Biochemist: What surface does this nanobody cover on its target, a DUF6894 domain-containing protein from Hyphomicrobiales?

The target sequence is: MRYFFHIRDGEDLILDQEGSDCASLAAAIEEAKADARELMAERLRSGRELDGQSFEIVDDAGLLAAVVRFKDALPL

The starting binder is: DVQLVESGGGLVQPGGSLRLSCAASGFTFSTYLMGWFRQAPGKEREFIGTILPGGGRTWYAVSEKGRFTISRDNSKNTLYLQMNSLRPEDTAVYYCARFDGVLDLGEDAYWGQGTLVTVSS

Here is the predicted structure of the unmutated complex.
Amino acid sequence: MRYFFHIRDGEDLILDQEGSDCASLAAAIEEAKADARELMAERLRSGRELDGQSFEIVDDAGLLAAVVRFKDALPL
Amino acid sequence: DVQLVESGGGLVQPGGSLRLSCAASGFTFSTYLMGWFRQAPGKEREFIGTILPGGGRTWYAVSEKGRFTISRDNSKNTLYLQMNSLRPEDTAVYYCARFDGVLDLGEDAYWGQGTLVTVSS
Repeated sequence: MRYFFHIRDGEDLILDQEGSDCASLAAAIEEAKADARELMAERLRSGRELDGQSFEIVDDAGLLAAVVRFKDALPL
Repeated sequence: DVQLVESGGGLVQPGGSLRLSCAASGFTFSTYLMGWFRQAPGKEREFIGTILPGGGRTWYAVSEKGRFTISRDNSKNTLYLQMNSLRPEDTAVYYCARFDGVLDLGEDAYWGQGTLVTVSS
């Protein structure tokens, strides 16, 4: 099933136009967490806060399937 | 020294296409989030899109409506912007940007000097 991993930053929405084929919604959520870790690598080195950004995962029909906060992708 | 050098700008007619390049040096290109911005005369700098360090995913501002494609070749330390179906309102200086963290639409990026794109008949 194809999912789209849009970035939400406050009122700004930044579009994943291609999407990815995932085996399940659970797999899509794990992919989003991996992408979030890659996106945040330099911010972690700088010591900046990780609040305010998330993935909005939508399906082929444009329906919201999940929200994954970037800060929730990191181990505790 | 970190350098980002944009090229490929020029004069193009409406409906045309251009491919911009950004040659990067002075840092490990393959580990940085990269992107493109543009600035039309008298306007604020506008985000176009960004691409993961590995090239696995790209994101675009809603306003682009699929006319632009960002790619990178980490073996050549080069970032690309393919622009299709160009319109006069696309006239701007286009900037390559290196982000030092998760997407920052503000000023926390390292910028090139830009390349001018003029879309006019």

Structural biologist: It covers helical residues, neighboring strands and loops, a surface that mixes hydrophobic side chains with acidic groups and arginines. All the structures and effects we discuss are computed, from predicted complexes scored at their interface, and none is measured. Numbering runs sequentially along each chain, without an antibody scheme.

Biochemist: What happens with W59R?

Structural biologist: Binder Trp59, in CDR2, hydrogen-bonds to the target's Phe5 backbone and nestles among its Ile7, Ile14, Leu15, Asp16, Leu39 and Phe55. The predicted effect is strongly negative, and no reliable binding pose emerges. Arginine probably cannot replace a broad ring in such hydrophobic surroundings.

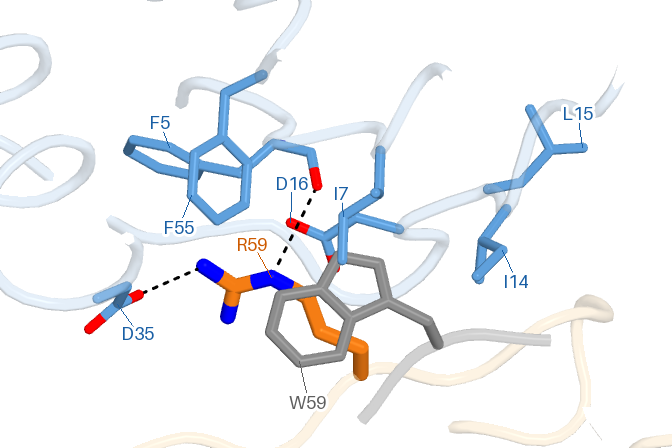
W59R near target Phe5, Ile7, Ile14 and Phe55, with the old side chain gray, the new one orange and target residues blue. In every panel, a dashed line is a polar contact in that particular model; the discussion ignores those that don't recur across predictions.

Biochemist: And G54D?

Structural biologist: The backbone of binder Gly54, also in CDR2, hydrogen-bonds to target Glu38. This candidate is inferior by the score. Aspartate makes no lasting contact, plausibly because the two carboxylates repel.

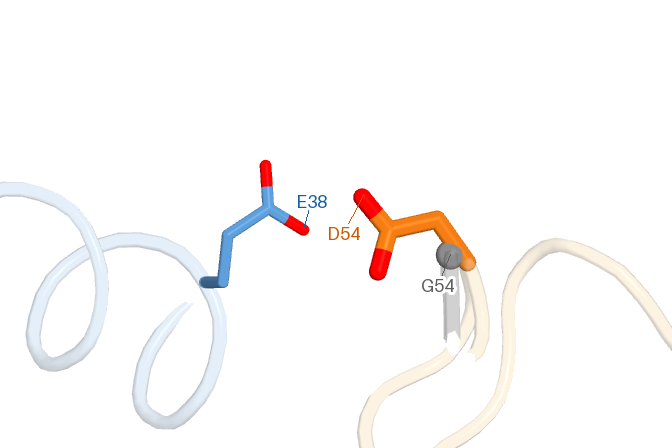
G54D beside target Glu38.

Biochemist: What about P53Y with R57Y?

Structural biologist: In CDR2, Pro53 rests against target Glu38. Binder Arg57 lies against target Phe5 and Asp16, forms salt bridges with Asp16, Glu31 and Asp35, and hydrogen-bonds to Ser20. The pair is expected to reduce affinity greatly, and the binder's placement becomes uncertain. Removing a positive charge from that acidic patch is a likely cause, though the edits are not separated.

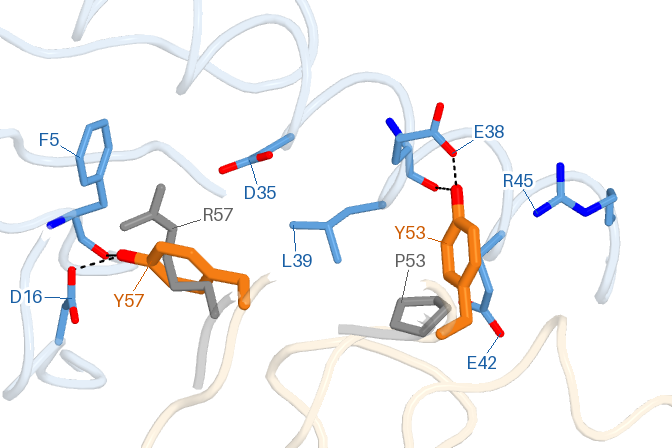
P53Y and R57Y with target Phe5, Asp16, Asp35 and Glu38.

Biochemist: How do R57E and L103V fare?

Structural biologist: Binder Arg57 serves that acidic patch, while Leu103 in CDR3 touches target Ile14 and bonds through its backbone to target Gln53. The candidate is far inferior by the score, with no dependable pose. I suspect repulsion between glutamate and the patch, but valine may contribute.

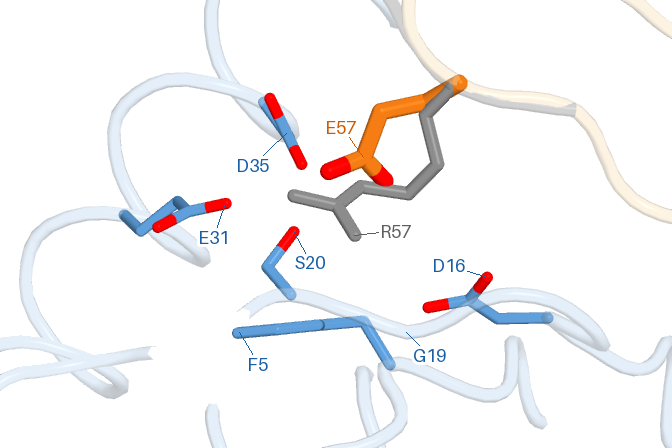
R57E laid onto the earlier design's pose, near target Asp16, Glu31 and Asp35.

Biochemist: And Y32P with W59Y?

Structural biologist: Tyr32 in CDR1 leans on target Glu42, and binder Trp59 fills the hydrophobic site. The predicted effect is strongly negative, leaving no trustworthy contacts to read. Tyrosine may underfill the site, and proline may distort CDR1.

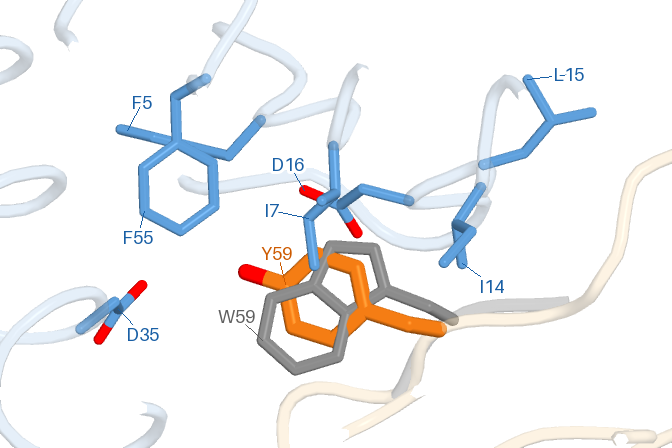
W59Y among target Phe5, Ile7, Ile14 and Phe55.

Biochemist: What do L52Y and D100T do?

Structural biologist: Leu52 in CDR2 meets target Glu38 and Leu39, while Asp100 in CDR3 only grazes target Glu42 and Arg43. Together the edits are expected to reduce affinity. Tyrosine keeps Leu39 and hydrogen-bonds to target Asp35, and threonine stays marginal. Despite gains elsewhere in CDR3, binder Arg57 loses its packing against target Asp16 and its bond to Ser20, so the larger ring may crowd it.

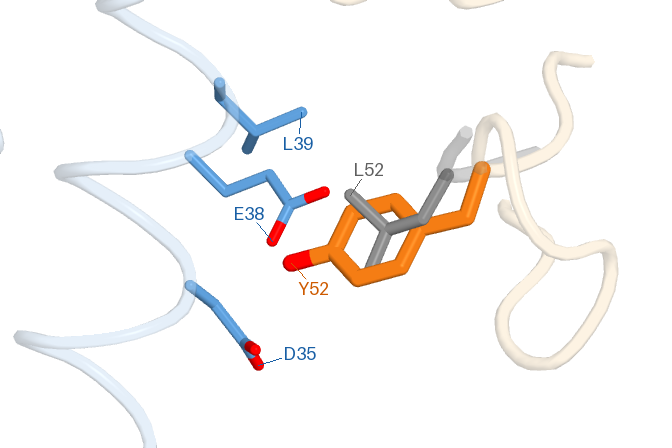
L52Y with target Asp35, Glu38 and Leu39.

Biochemist: And L52W with D108G?

Structural biologist: Binder Leu52 sits on the helix, and Asp108 in CDR3 forms a salt bridge with target Arg48. By the score, this is inferior. Tryptophan touches target Asp35, Glu38 and Leu39, but glycine gives up the bridge. Binder Arg57 loses the same contacts as with tyrosine, and Trp59 leaves target Leu39, again suggesting that bulk at 52 disturbs its neighbors.

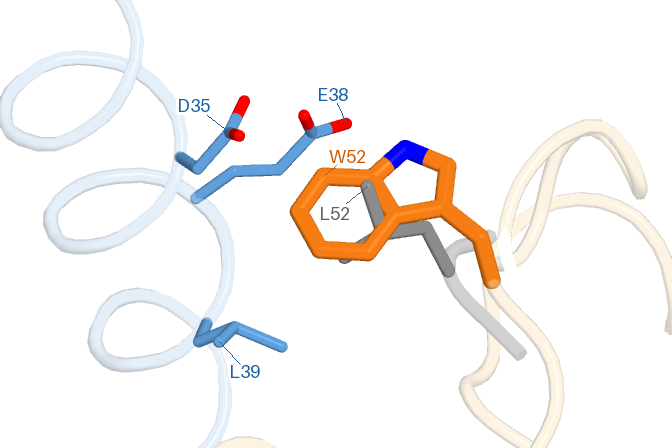
L52W with target Asp35, Glu38 and Leu39.

Biochemist: What about L33V with L103T?

Structural biologist: Leu33 in CDR1 touches target Leu39, and binder Leu103 contacts target Ile14 and Gln53. The predicted effect is positive, and both edits enter the best design so far. Valine keeps Leu39, while threonine hydrogen-bonds to Gln53 and gives up Ile14. Binder Val102 also loses target Met40. The smaller residues may fit more easily, but the contacts do not clearly explain the gain.

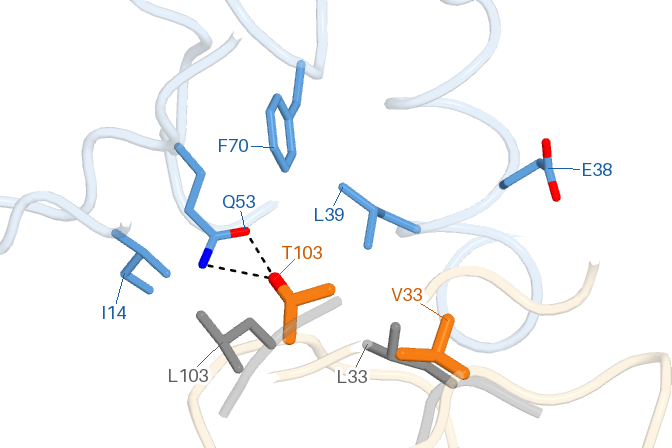
L33V and L103T with target Ile14, Leu39 and Gln53.

Biochemist: From there, what do T103L and L105H do?

Structural biologist: Binder Thr103 has that bond to target Gln53, and nearby Leu105 merely brushes target Ile14. This candidate is superior by the score, so both edits carry forward. The restored leucine lies against target Ile7, Asp9 and Ile14, while histidine only skims target Asp9 and Asp12. Broader packing or a more polar edge could be responsible.

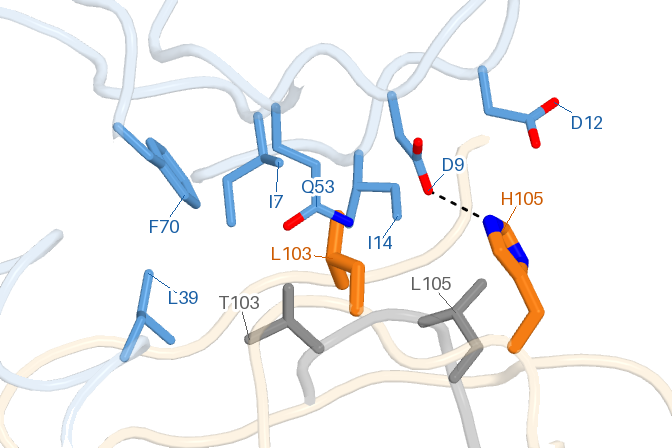
T103L and L105H with target Ile7, Asp9, Asp12 and Ile14.

Biochemist: And P53H?

Structural biologist: Binder Pro53 rests on target Glu38. The edit is expected to reduce affinity. Histidine adds a hydrogen bond to Glu38, but binder Gly54 loses its own, Thr31 loses one to target Glu42, and Arg57 leaves target Phe5. Some packing appears elsewhere, yet proline probably holds the loop in a more useful shape.

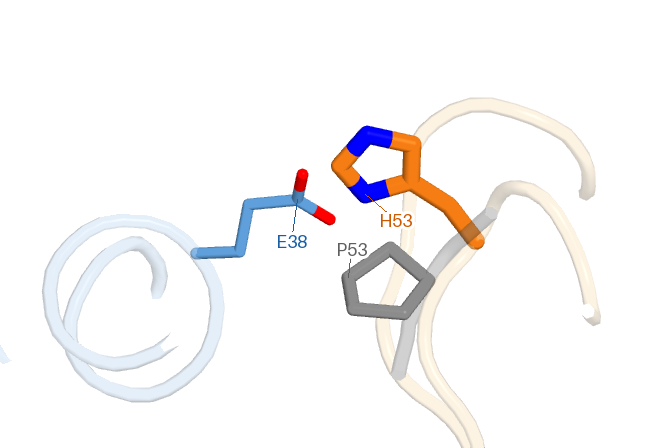
P53H beside target Glu38.

Biochemist: How do R57N and D100N compare?

Structural biologist: Binder Arg57 spans the acidic patch, and Asp100 now forms salt bridges with target Arg43 and Arg48. The predicted effect is strongly negative. Asn57 only hydrogen-bonds to target Asp35, and Asn100 rests against target Glu42. Losing charge pairing at both sites is the likely cost.

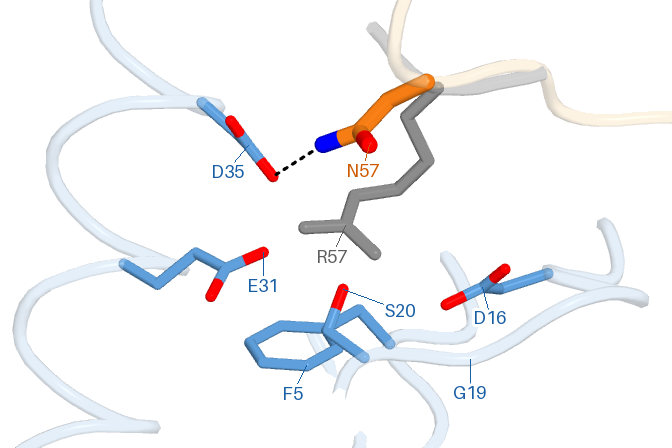
R57N near target Asp16, Ser20, Glu31 and Asp35.

Biochemist: What about T31S with D108R?

Structural biologist: Thr31 in CDR1 hydrogen-bonds to target Glu42, and binder Asp108 pairs with target Arg48. The predicted effect is about neutral, and neither edit is kept. Serine has no steady partner, and arginine still touches Arg48 despite their like charges. The original contacts seem to contribute little.

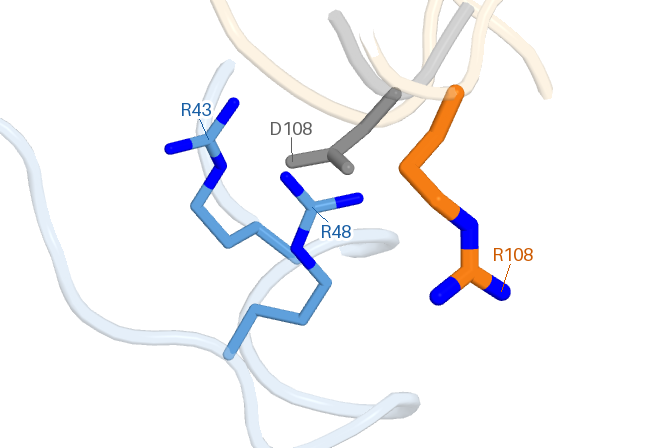
D108R with target Arg43 and Arg48.

Biochemist: And R57M with W59V?

Structural biologist: Binder Arg57 and Trp59 occupy the acidic patch and the hydrophobic site. The candidate is far inferior by the score and cannot be placed with confidence. Methionine lacks the charge and valine the bulk, so both sites probably suffer.

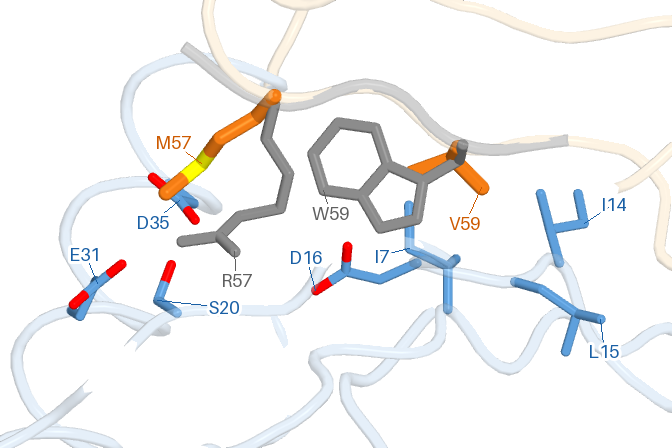
R57M and W59V laid onto the earlier design's pose, near target Ile7, Ile14, Asp16 and Asp35.

Biochemist: What happens with G54S?

Structural biologist: Binder Gly54 reaches target Glu38 through its backbone alone. The edit is expected to enhance affinity and joins the best design so far. Serine preserves that hydrogen bond and adds one from its hydroxyl. A small neutral donor apparently suits the carboxylate where aspartate does not.

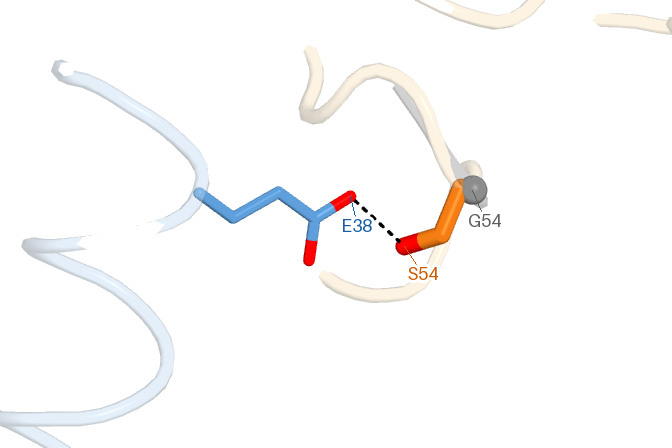
G54S beside target Glu38.

Biochemist: And R57E by itself?

Structural biologist: Binder Arg57 still pairs with target Asp16, Glu31 and Asp35. The predicted effect is strongly negative, with no credible pose. This time the charge reversal is isolated, supporting the inference that the patch needs a positive partner.

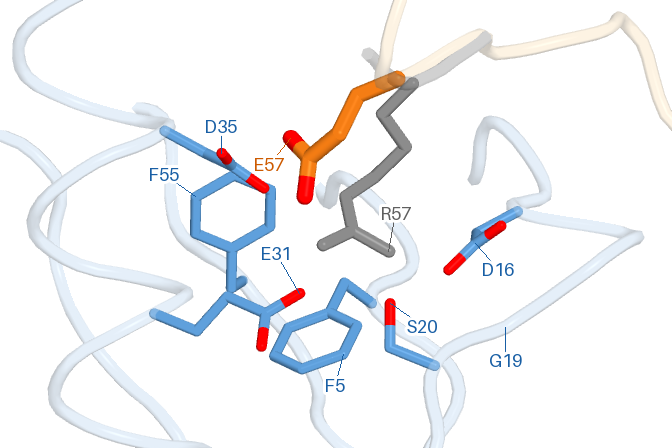
R57E laid onto the earlier design's pose, with target Phe5, Asp16, Glu31 and Asp35.

Biochemist: How do V33Y and P53K fare?

Structural biologist: Binder Val33 and Pro53 touch target Leu39 and Glu38, respectively. The pair is expected to reduce affinity sharply. Both replacements keep those partners, and the lysine backbone bonds to Glu38, but binder Ser54 loses its bonds there. Binder Asp104 also ends up near the like charges of target Asp9 and Asp12. The added bulk may shift the loops.

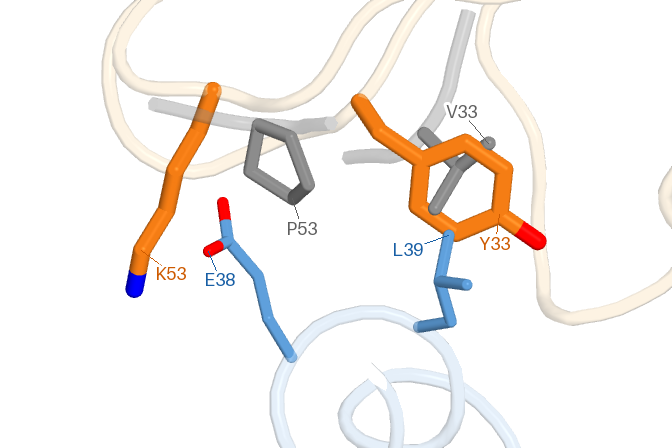
V33Y and P53K with target Glu38 and Leu39.

Biochemist: What about S54R with V102W?

Structural biologist: Binder Ser54 bonds to target Glu38, and Val102 in CDR3 tucks against target Ile7, Leu39 and Phe70. By the score, this is far inferior. Arginine forms a salt bridge with Glu38, but tryptophan retains only Phe70, and binder Leu103 loses target Ile14. The ring may be too large, although either edit could be costly.

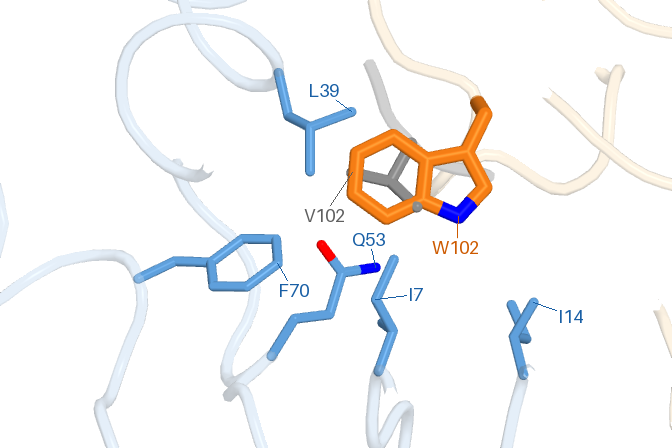
V102W among target Ile7, Ile14, Leu39 and Phe70.

Biochemist: And P53N with T58K?

Structural biologist: Binder Pro53 meets target Glu38, while Thr58 in CDR2 hardly reaches target Leu15 and Asp16. The predicted effect is strongly negative. Lysine gains a salt bridge with target Glu18, but asparagine only grazes Glu38, and binder Val102 loses target Leu39 and Phe70. The new bridge probably cannot repay that lost packing.

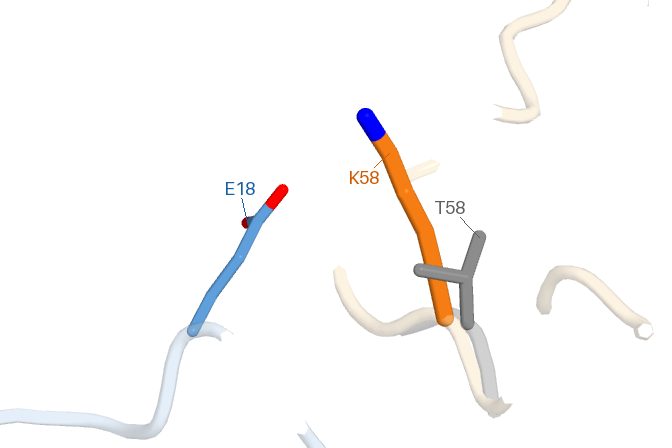
T58K beside target Glu18.

Biochemist: Which design is best overall?

Structural biologist: The one carrying L33V, G54S and L105H, with leucine restored at 103. It is far superior to the start by the score, and its interface is predicted with confidence.

Its sequence is: DVQLVESGGGLVQPGGSLRLSCAASGFTFSTYVMGWFRQAPGKEREFIGTILPSGGRTWYAVSEKGRFTISRDNSKNTLYLQMNSLRPEDTAVYYCARFDGVLDHGEDAYWGQGTLVTVSS

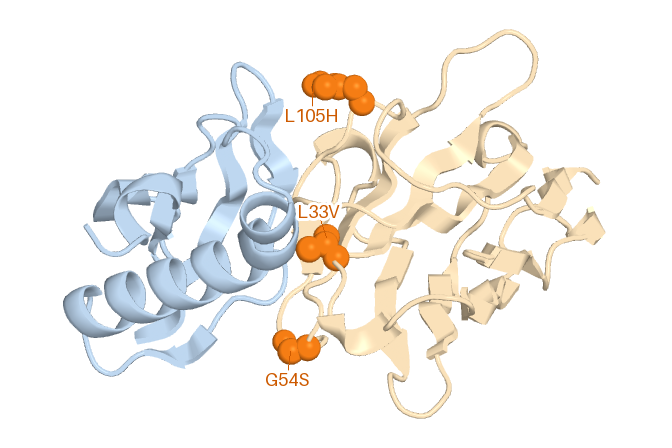
The final complex, with the target pale blue, the binder pale orange and side chains that differ from the start as orange spheres.

Biochemist: So what does this target want from a binder?

Structural biologist: The predictions favor two CDR2 anchors: Arg57 against the target's Asp16, Glu31 and Asp35, and Trp59 in the adjacent hydrophobic site. Around target Glu38 and Leu39, they favor compact binder residues, namely Pro53, the hydrogen-bond donor Ser54 and, on evidence from paired edits, Val33 and Leu52. Paired edits also point to aliphatic Val102 and Leu103 in CDR3 for hydrophobic packing, and to acidic Asp100 opposite target Arg43 and Arg48. Binder positions 31 and 108 appear more tolerant.

The predictions argue against replacing either anchor or putting an acid at 54, and probably against large rings at 33, 52 or 102. A new hydrogen bond or salt bridge tends not to pay when the neighboring residues lose their own contacts.